The target is a YgiT-type zinc finger domain protein from Eubacteriales: MCVYCGGSLEKATTDFVEKIDNYIIVIKNVPCEKCTQCGEEYFSDPVARKIEAILDGIQRISSEITVTVIDYPKAA

The starting nanobody, numbered sequentially along its chain, is: QLQLVESGGGLVQAGGSMRLSCAASGSIRYYVMGWHRQAPGKQRELVAIIYGTGDRYDDSVKGRFTISRDNTKNTVYLQMNSLKVEDTAVYYCARGNGGDYDWDYWGQGTQVTVSS

The predicted pose of the binder on its target:
Amino acid sequence: MCVYCGGSLEKATTDFVEKIDNYIIVIKNVPCEKCTQCGEEYFSDPVARKIEAILDGIQRISSEITVTVIDYPKAA
Amino acid sequence: QLQLVESGGGLVQAGGSMRLSCAASGSIRYYVMGWHRQAPGKQRELVAIIYGTGDRYDDSVKGRFTISRDNTKNTVYLQMNSLKVEDTAVYYCARGNGGDYDWDYWGQGTQVTVSS
């Protein structure tokens, strides 16, 4: 049962996105359960463990994209 | 072998406040975490749940109890205000498996006693 709205959950996949330090990490096609009413996504214990393991080892994985970062302009 | 250890329980007068802590030996960040309680002669009941930025409460504690967590310390809290004698119970911390509230890991519990 969904924590946010009490709706039913169905099996699905999702693209997990997390910002860690100076990285934006995308893990595609992660198994999850998704609320049919509000869309909130939940991970089983084995999946959550794999996510944590991937994040812990990310510095050894060379899969990068270009991201343009622009600071909000300051008064001249 | 996740371990959950509750602390912060004890004796408090009705109307008082108490904060419970649940220290986990592993990550809680991507999990449903919950506080349950069991009064003598009664079944264990869910009190509060936290997941992501959302929380839910049993109607008997809404407005009085607040669940929170610190993912960097792997710790869940239950702030209990305006305590009533009916809140007397052993309070248990639990970690869920997925969104079905399948509680795989439980702490040993901490006694909360509210005196009039």

However plausible, the structures and binding effects described here are computed, not measured.

The first candidate carries p.Tyr30Thr + p.Arg95Leu + p.Asn97Val. In the starting baseline, Tyr30 of CDR1 rests against target Phe16, Ile51, Glu52 and Leu55. In CDR3, Arg95 forms a salt bridge with target Asp45, whose backbone hydrogen-bonds to binder Asn97. Predicted binding is greatly reduced, and no reliable complex emerges. Losing both aromatic packing and polar anchors probably matters, though their shares cannot be separated.

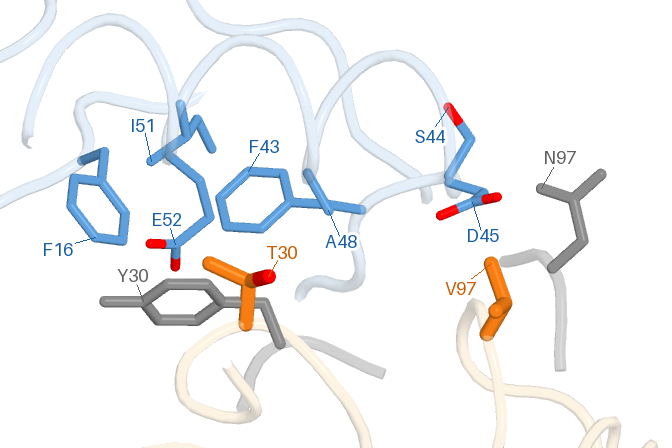
Edits p.Tyr30Thr + p.Asn97Val are shown with old side chains gray, new ones orange, and target residues, including Phe16, Asp45 and Ile51, blue. Here and below, any dashes link polar atoms that lie close in one sampled model; only those that persist from model to model count as bonds in the text.

The edit p.Tyr51Leu replaces a CDR2 ring that lies along target Glu40, Glu41 and Tyr42 and hydrogen-bonds to the Glu41 backbone. Predicted binding is essentially unchanged, and the baseline stays. Leucine still touches Glu40 and Tyr42. The Glu41 bond disappears, as do backbone bonds from binder positions 51 and 54 to target Tyr4, but new contacts elsewhere with target Val3 and Tyr4 may compensate.

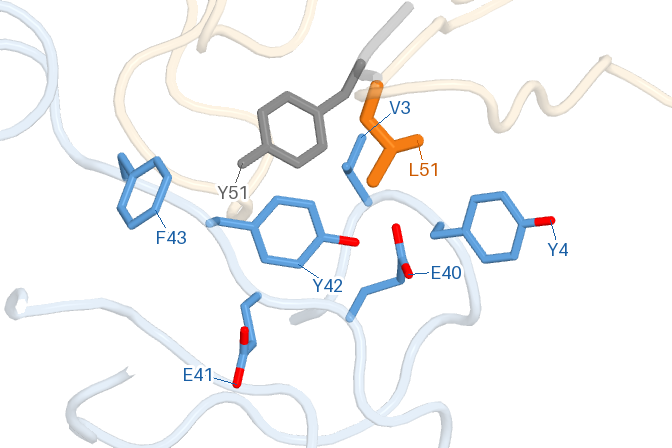
The edit p.Tyr51Leu appears beside target Glu40, Glu41 and Tyr42.

In p.Ser27Ala + p.Tyr51Phe + p.Asp55Thr, the same tyrosine changes along with Ser27 and Asp55, which graze target Glu52 and Val3, respectively. This candidate is a far poorer predicted binder, with no dependable placement. Phenylalanine lacks the hydroxyl, but so does the tolerated leucine, so that loss alone is an unlikely explanation.

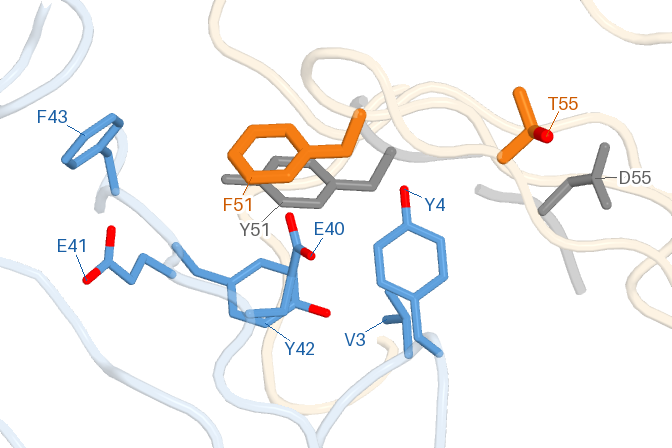
Target Val3, Tyr4 and Tyr42 accompany p.Tyr51Phe + p.Asp55Thr.

Next comes p.Arg29Asn + p.Tyr31Phe + p.Gly54Ile. Arg29 brushes target Glu18 and Glu52, Tyr31 hydrogen-bonds to target Asp45 and touches Ala48, and the Gly54 backbone bonds to target Tyr4. The candidate comes out far behind in the prediction. Its binding geometry is uncertain, but removing the hydroxyl that can engage Asp45 may contribute.

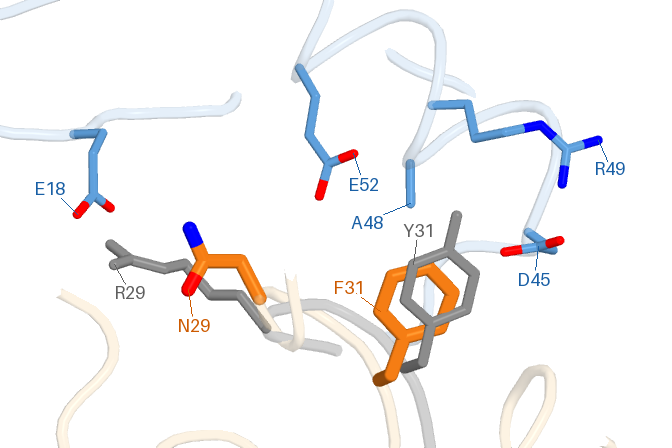
Edits p.Arg29Asn + p.Tyr31Phe are drawn with target Glu18, Asp45 and Glu52.

The edit p.Arg56Tyr alters a CDR2 residue that leans on target Val3. It is predicted to impair binding severely, leaving no trustworthy arrangement. A rigid ring may fit poorly where flexible arginine lies beside the target's N-terminal loop.

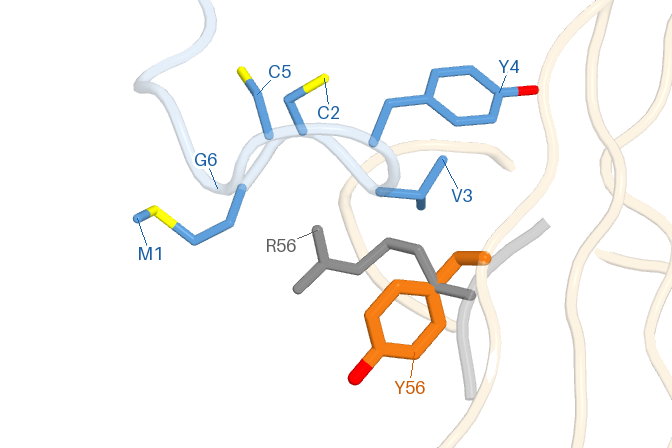
The edit p.Arg56Tyr is shown beside target Met1 through Gly6.

The candidate p.Tyr51Arg + p.Gly52Trp + p.Gly98Thr replaces the tyrosine on the target's Glu40–Tyr42 strand and two glycines, which lightly touch target Tyr4 and Tyr42–Ser44, respectively. Predicted binding is reduced. No reliable structure shows why, although side chains added at glycines could crowd or reshape the loops.

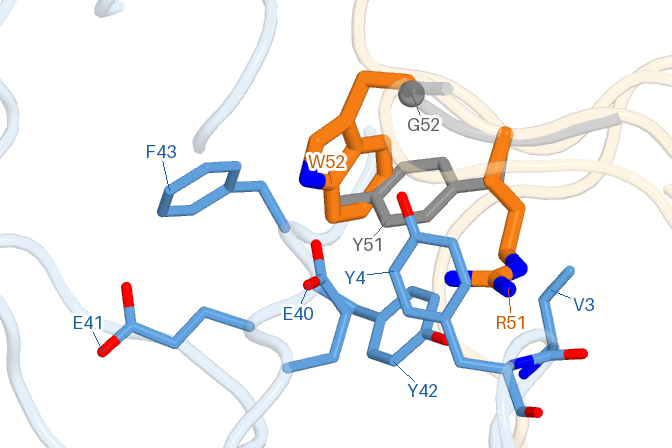
Edits p.Tyr51Arg + p.Gly52Trp are overlaid on the baseline pose near target Tyr4 and Glu40.

With p.Tyr31Arg, a positive side chain replaces the CDR1 ring that contacts target Asp45 and Ala48. Predicted binding is improved, and this becomes the baseline. Arginine keeps the Ala48 contact and forms salt bridges with target Asp45 and Glu52. Pairing with both acids on this helix probably outweighs repulsion from nearby target Arg49.

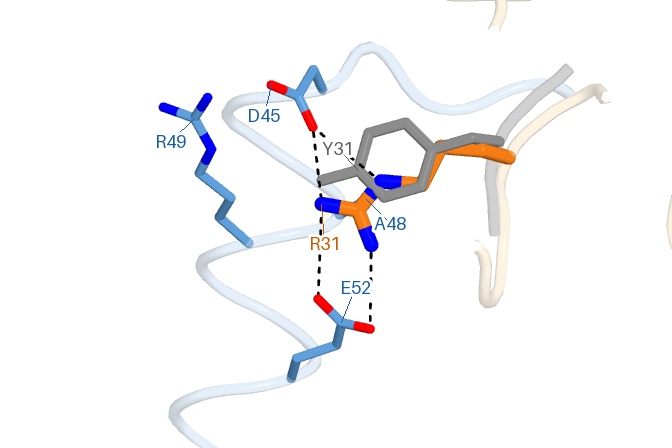
Target Asp45, Ala48, Arg49 and Glu52 are drawn around p.Tyr31Arg.

The edit p.Gly54Leu adds a side chain where CDR2 meets target Tyr4 through a backbone hydrogen bond. The result is a better predicted binder and is carried forward. Leucine settles against target Tyr4 and Glu40. The newly buried surface apparently repays the loss of that bond and of those from binder Tyr51 to target Tyr4 and binder Tyr101 to target Val3.

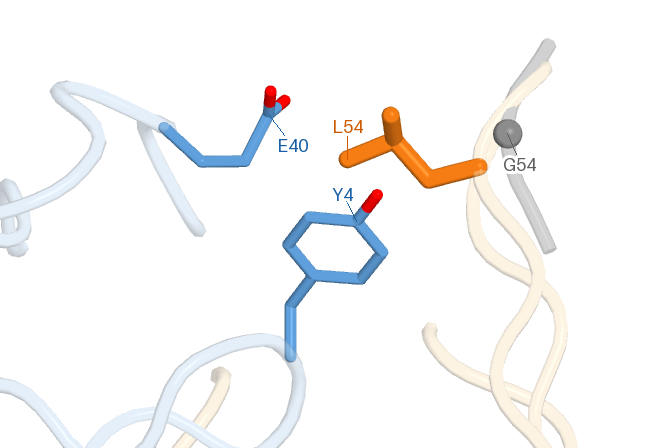
The edit p.Gly54Leu appears with target Tyr4 and Glu40.

In p.Val32Ile, a CDR1 side chain touching target Val3 and Tyr42 grows by one carbon. The candidate comes out behind in the prediction. Isoleucine keeps both partners, but binder Tyr30 loses a hydrogen bond that it makes to target Glu18 in the baseline. The extra bulk may nudge the loop.

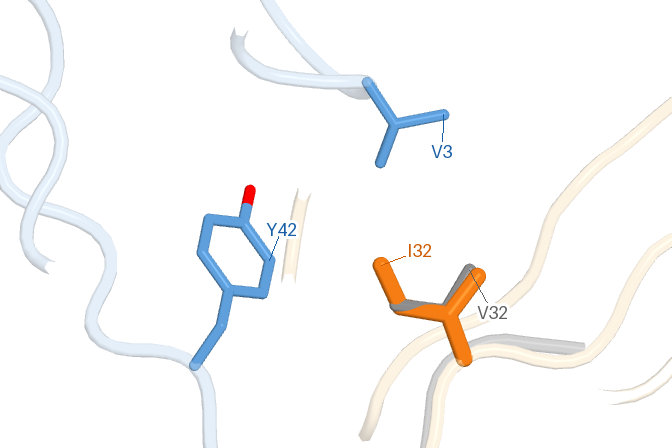
Target Val3 and Tyr42 are shown beside p.Val32Ile.

The combination p.Arg29His + p.Leu54Met + p.Gly98Trp changes, respectively, a salt-bridge partner of target Glu18, the leucine against target Tyr4 and Glu40, and a glycine bonded backbone to backbone with target Phe43. Predicted binding is sharply reduced. Tryptophan reaches target Cys32, Glu33 and Tyr42–Ser44, but the salt bridge, Glu40 contact and backbone bond vanish. Binder Tyr30 and Asn97 also lose hydrogen bonds, suggesting that the added packing cannot replace this polar network.

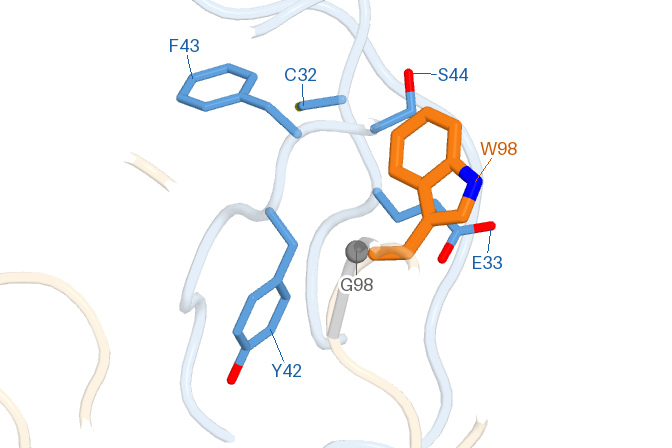
The edit p.Gly98Trp is drawn with target Cys32, Glu33 and Tyr42–Ser44.

The edit p.Arg31Gly removes the side chain spanning target Asp45, Ala48 and Glu52. This is a much poorer predicted binder that cannot be placed reliably. Glycine offers the helix neither side-chain bonds nor packing, and may also loosen CDR1.

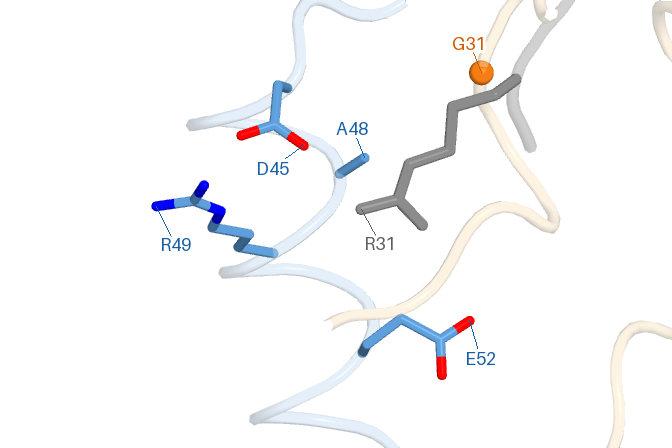
Target Asp45, Ala48 and Glu52 accompany p.Arg31Gly.

In CDR3, p.Gly99Trp replaces a glycine whose backbone pairs with that of target Val3. It is predicted to impair binding greatly. The indole contacts target Leu9, Glu33, Tyr42 and Ser44, and binder Asp100 gains a bond to target Met1. However, hydrogen bonds to target Val3, Phe43 and Glu18 are lost, probably because accommodating the ring shifts the binder.

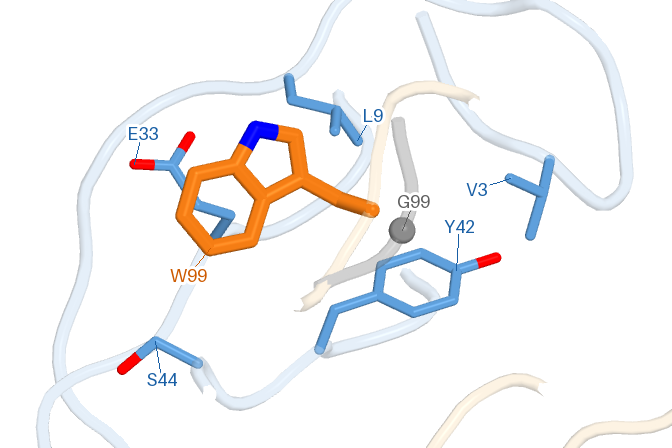
The edit p.Gly99Trp appears among target Val3, Leu9, Glu33 and Tyr42.

With p.Gly99Phe, a smaller ring replaces the same partner of target Val3. Predicted binding is reduced relative to the baseline. Phenylalanine touches target Leu9 and Glu33, while the same hydrogen bonds disappear. Both results suggest that close backbone approach matters more here than aromatic contact.

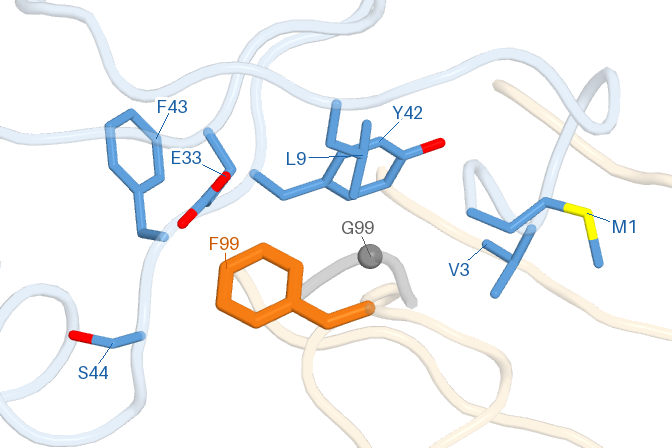
Target Val3, Leu9, Glu33 and Phe43 are shown with p.Gly99Phe.

The candidate p.Tyr30Asp + p.Tyr51Val + p.Arg95Lys alters the ring on target Phe16, Ile51 and Leu55, the ring along target Glu40–Tyr42, and a salt bridge to target Asp45. It falls far behind in the prediction, without a convincing complex. Aspartate seems ill suited to a hydrophobic patch flanked by glutamates, though its effect is not isolated.

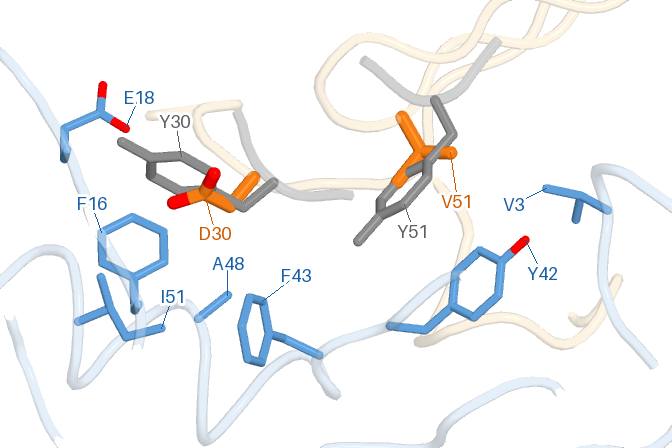
Edits p.Tyr30Asp + p.Tyr51Val appear with target Phe16, Glu18, Tyr42 and Ile51.

In p.Leu54Phe + p.Arg56Leu + p.Gly98Pro, the outgoing leucine and arginine both touch target Tyr4, while the arginine and glycine bond to the backbones of target Val3 and Phe43, respectively. Predicted binding is greatly reduced, and the geometry is unresolved. Proline restricts the backbone and lacks an amide hydrogen, which is one possible cause among several.

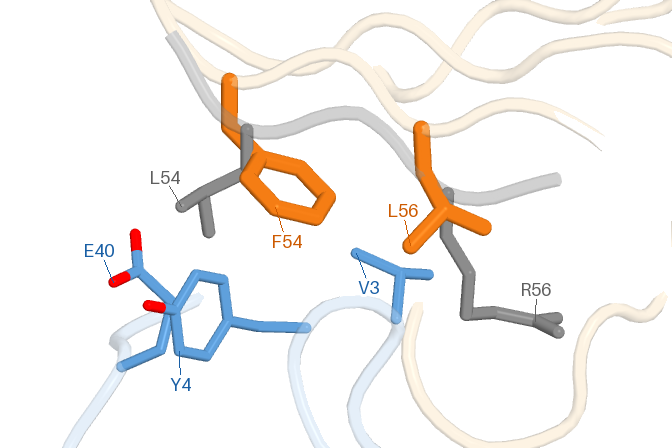
Target Val3, Tyr4 and Glu40 accompany p.Leu54Phe + p.Arg56Leu.

The CDR3 combination p.Gly98Lys + p.Asp100Phe + p.Asp104Arg replaces the glycine bonded to target Phe43 and two aspartates near the like charges of target Glu33 and Asp45. It is a far poorer predicted binder, with no credible docking. Any relief of repulsion may be outweighed by distortion of the loop.

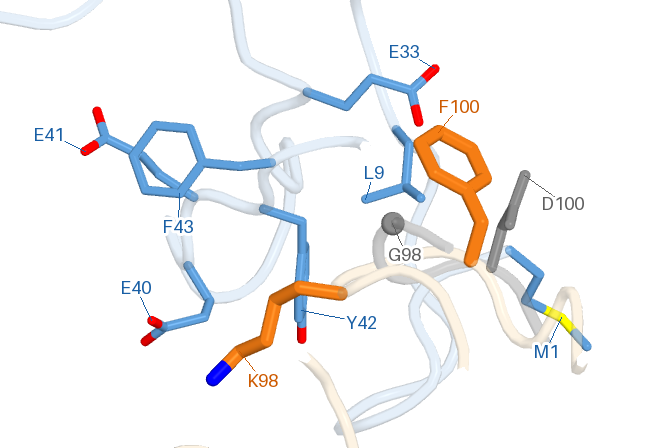
Edits p.Gly98Lys + p.Asp100Phe are overlaid on the baseline pose near target Met1, Glu33 and Phe43.

The candidate p.Arg31Tyr + p.Ile49Met + p.Gly96Ala changes the arginine bridging target Asp45 and Glu52, a CDR2 isoleucine against target Val3, and a CDR3 glycine without persistent target contact. It comes out ahead in the prediction and becomes the baseline. Tyr31 again bonds to Asp45 and touches target Ala48, Met49 keeps the Val3 contact, and binder Tyr105 gains a hydrogen bond to target Arg49. Ala96 makes no lasting contact but might steady CDR3. The contacts do not clearly explain the gain, and no single edit can be credited.

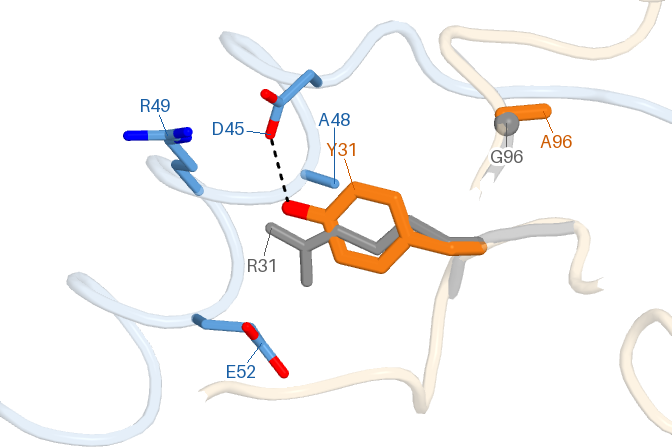
Edits p.Arg31Tyr + p.Gly96Ala are drawn with target Asp45, Ala48, Arg49 and Glu52.

The best design overall, a far better predicted binder than the start, differs from it by p.Ile49Met + p.Gly54Leu + p.Gly96Ala: QLQLVESGGGLVQAGGSMRLSCAASGSIRYYVMGWHRQAPGKQRELVAMIYGTLDRYDDSVKGRFTISRDNTKNTVYLQMNSLKVEDTAVYYCARANGGDYDWDYWGQGTQVTVSS

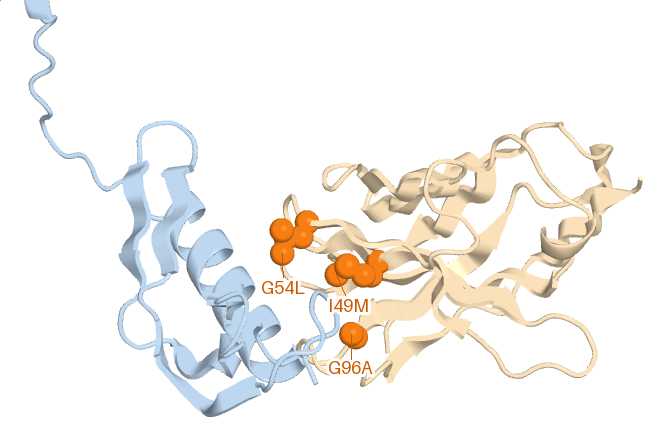
The whole final complex shows the target in pale blue, the binder in pale orange, and side chains differing from the start as orange spheres.

The predictions favor a binder that meets the target's helix with both packing and polar groups. In the confidently modelled final interface, aromatic Tyr30 covers target Phe16, Ile51 and Leu55 and bonds to Glu18. Binder position 31 suits a long hydrogen-bond donor, tyrosine or arginine, which joins Arg95 and Asn97 in engaging target Asp45.

Around target Val3, Tyr4 and the Glu40–Tyr42 strand, the predictions favor fitted, largely nonpolar contact from the binder: valine at 32, methionine or isoleucine at 49, tyrosine or leucine at 51, and leucine at 54, with arginine retained at 56. Glycines at 98 and 99 let CDR3 pair with the backbones of target Phe43 and Val3. The predictions argue against rings at 56 or 99, extra bulk at 32 and a missing side chain at 31. Replacing Tyr30, Arg95 or Gly98 also looks unfavorable, although that evidence comes only from combined edits.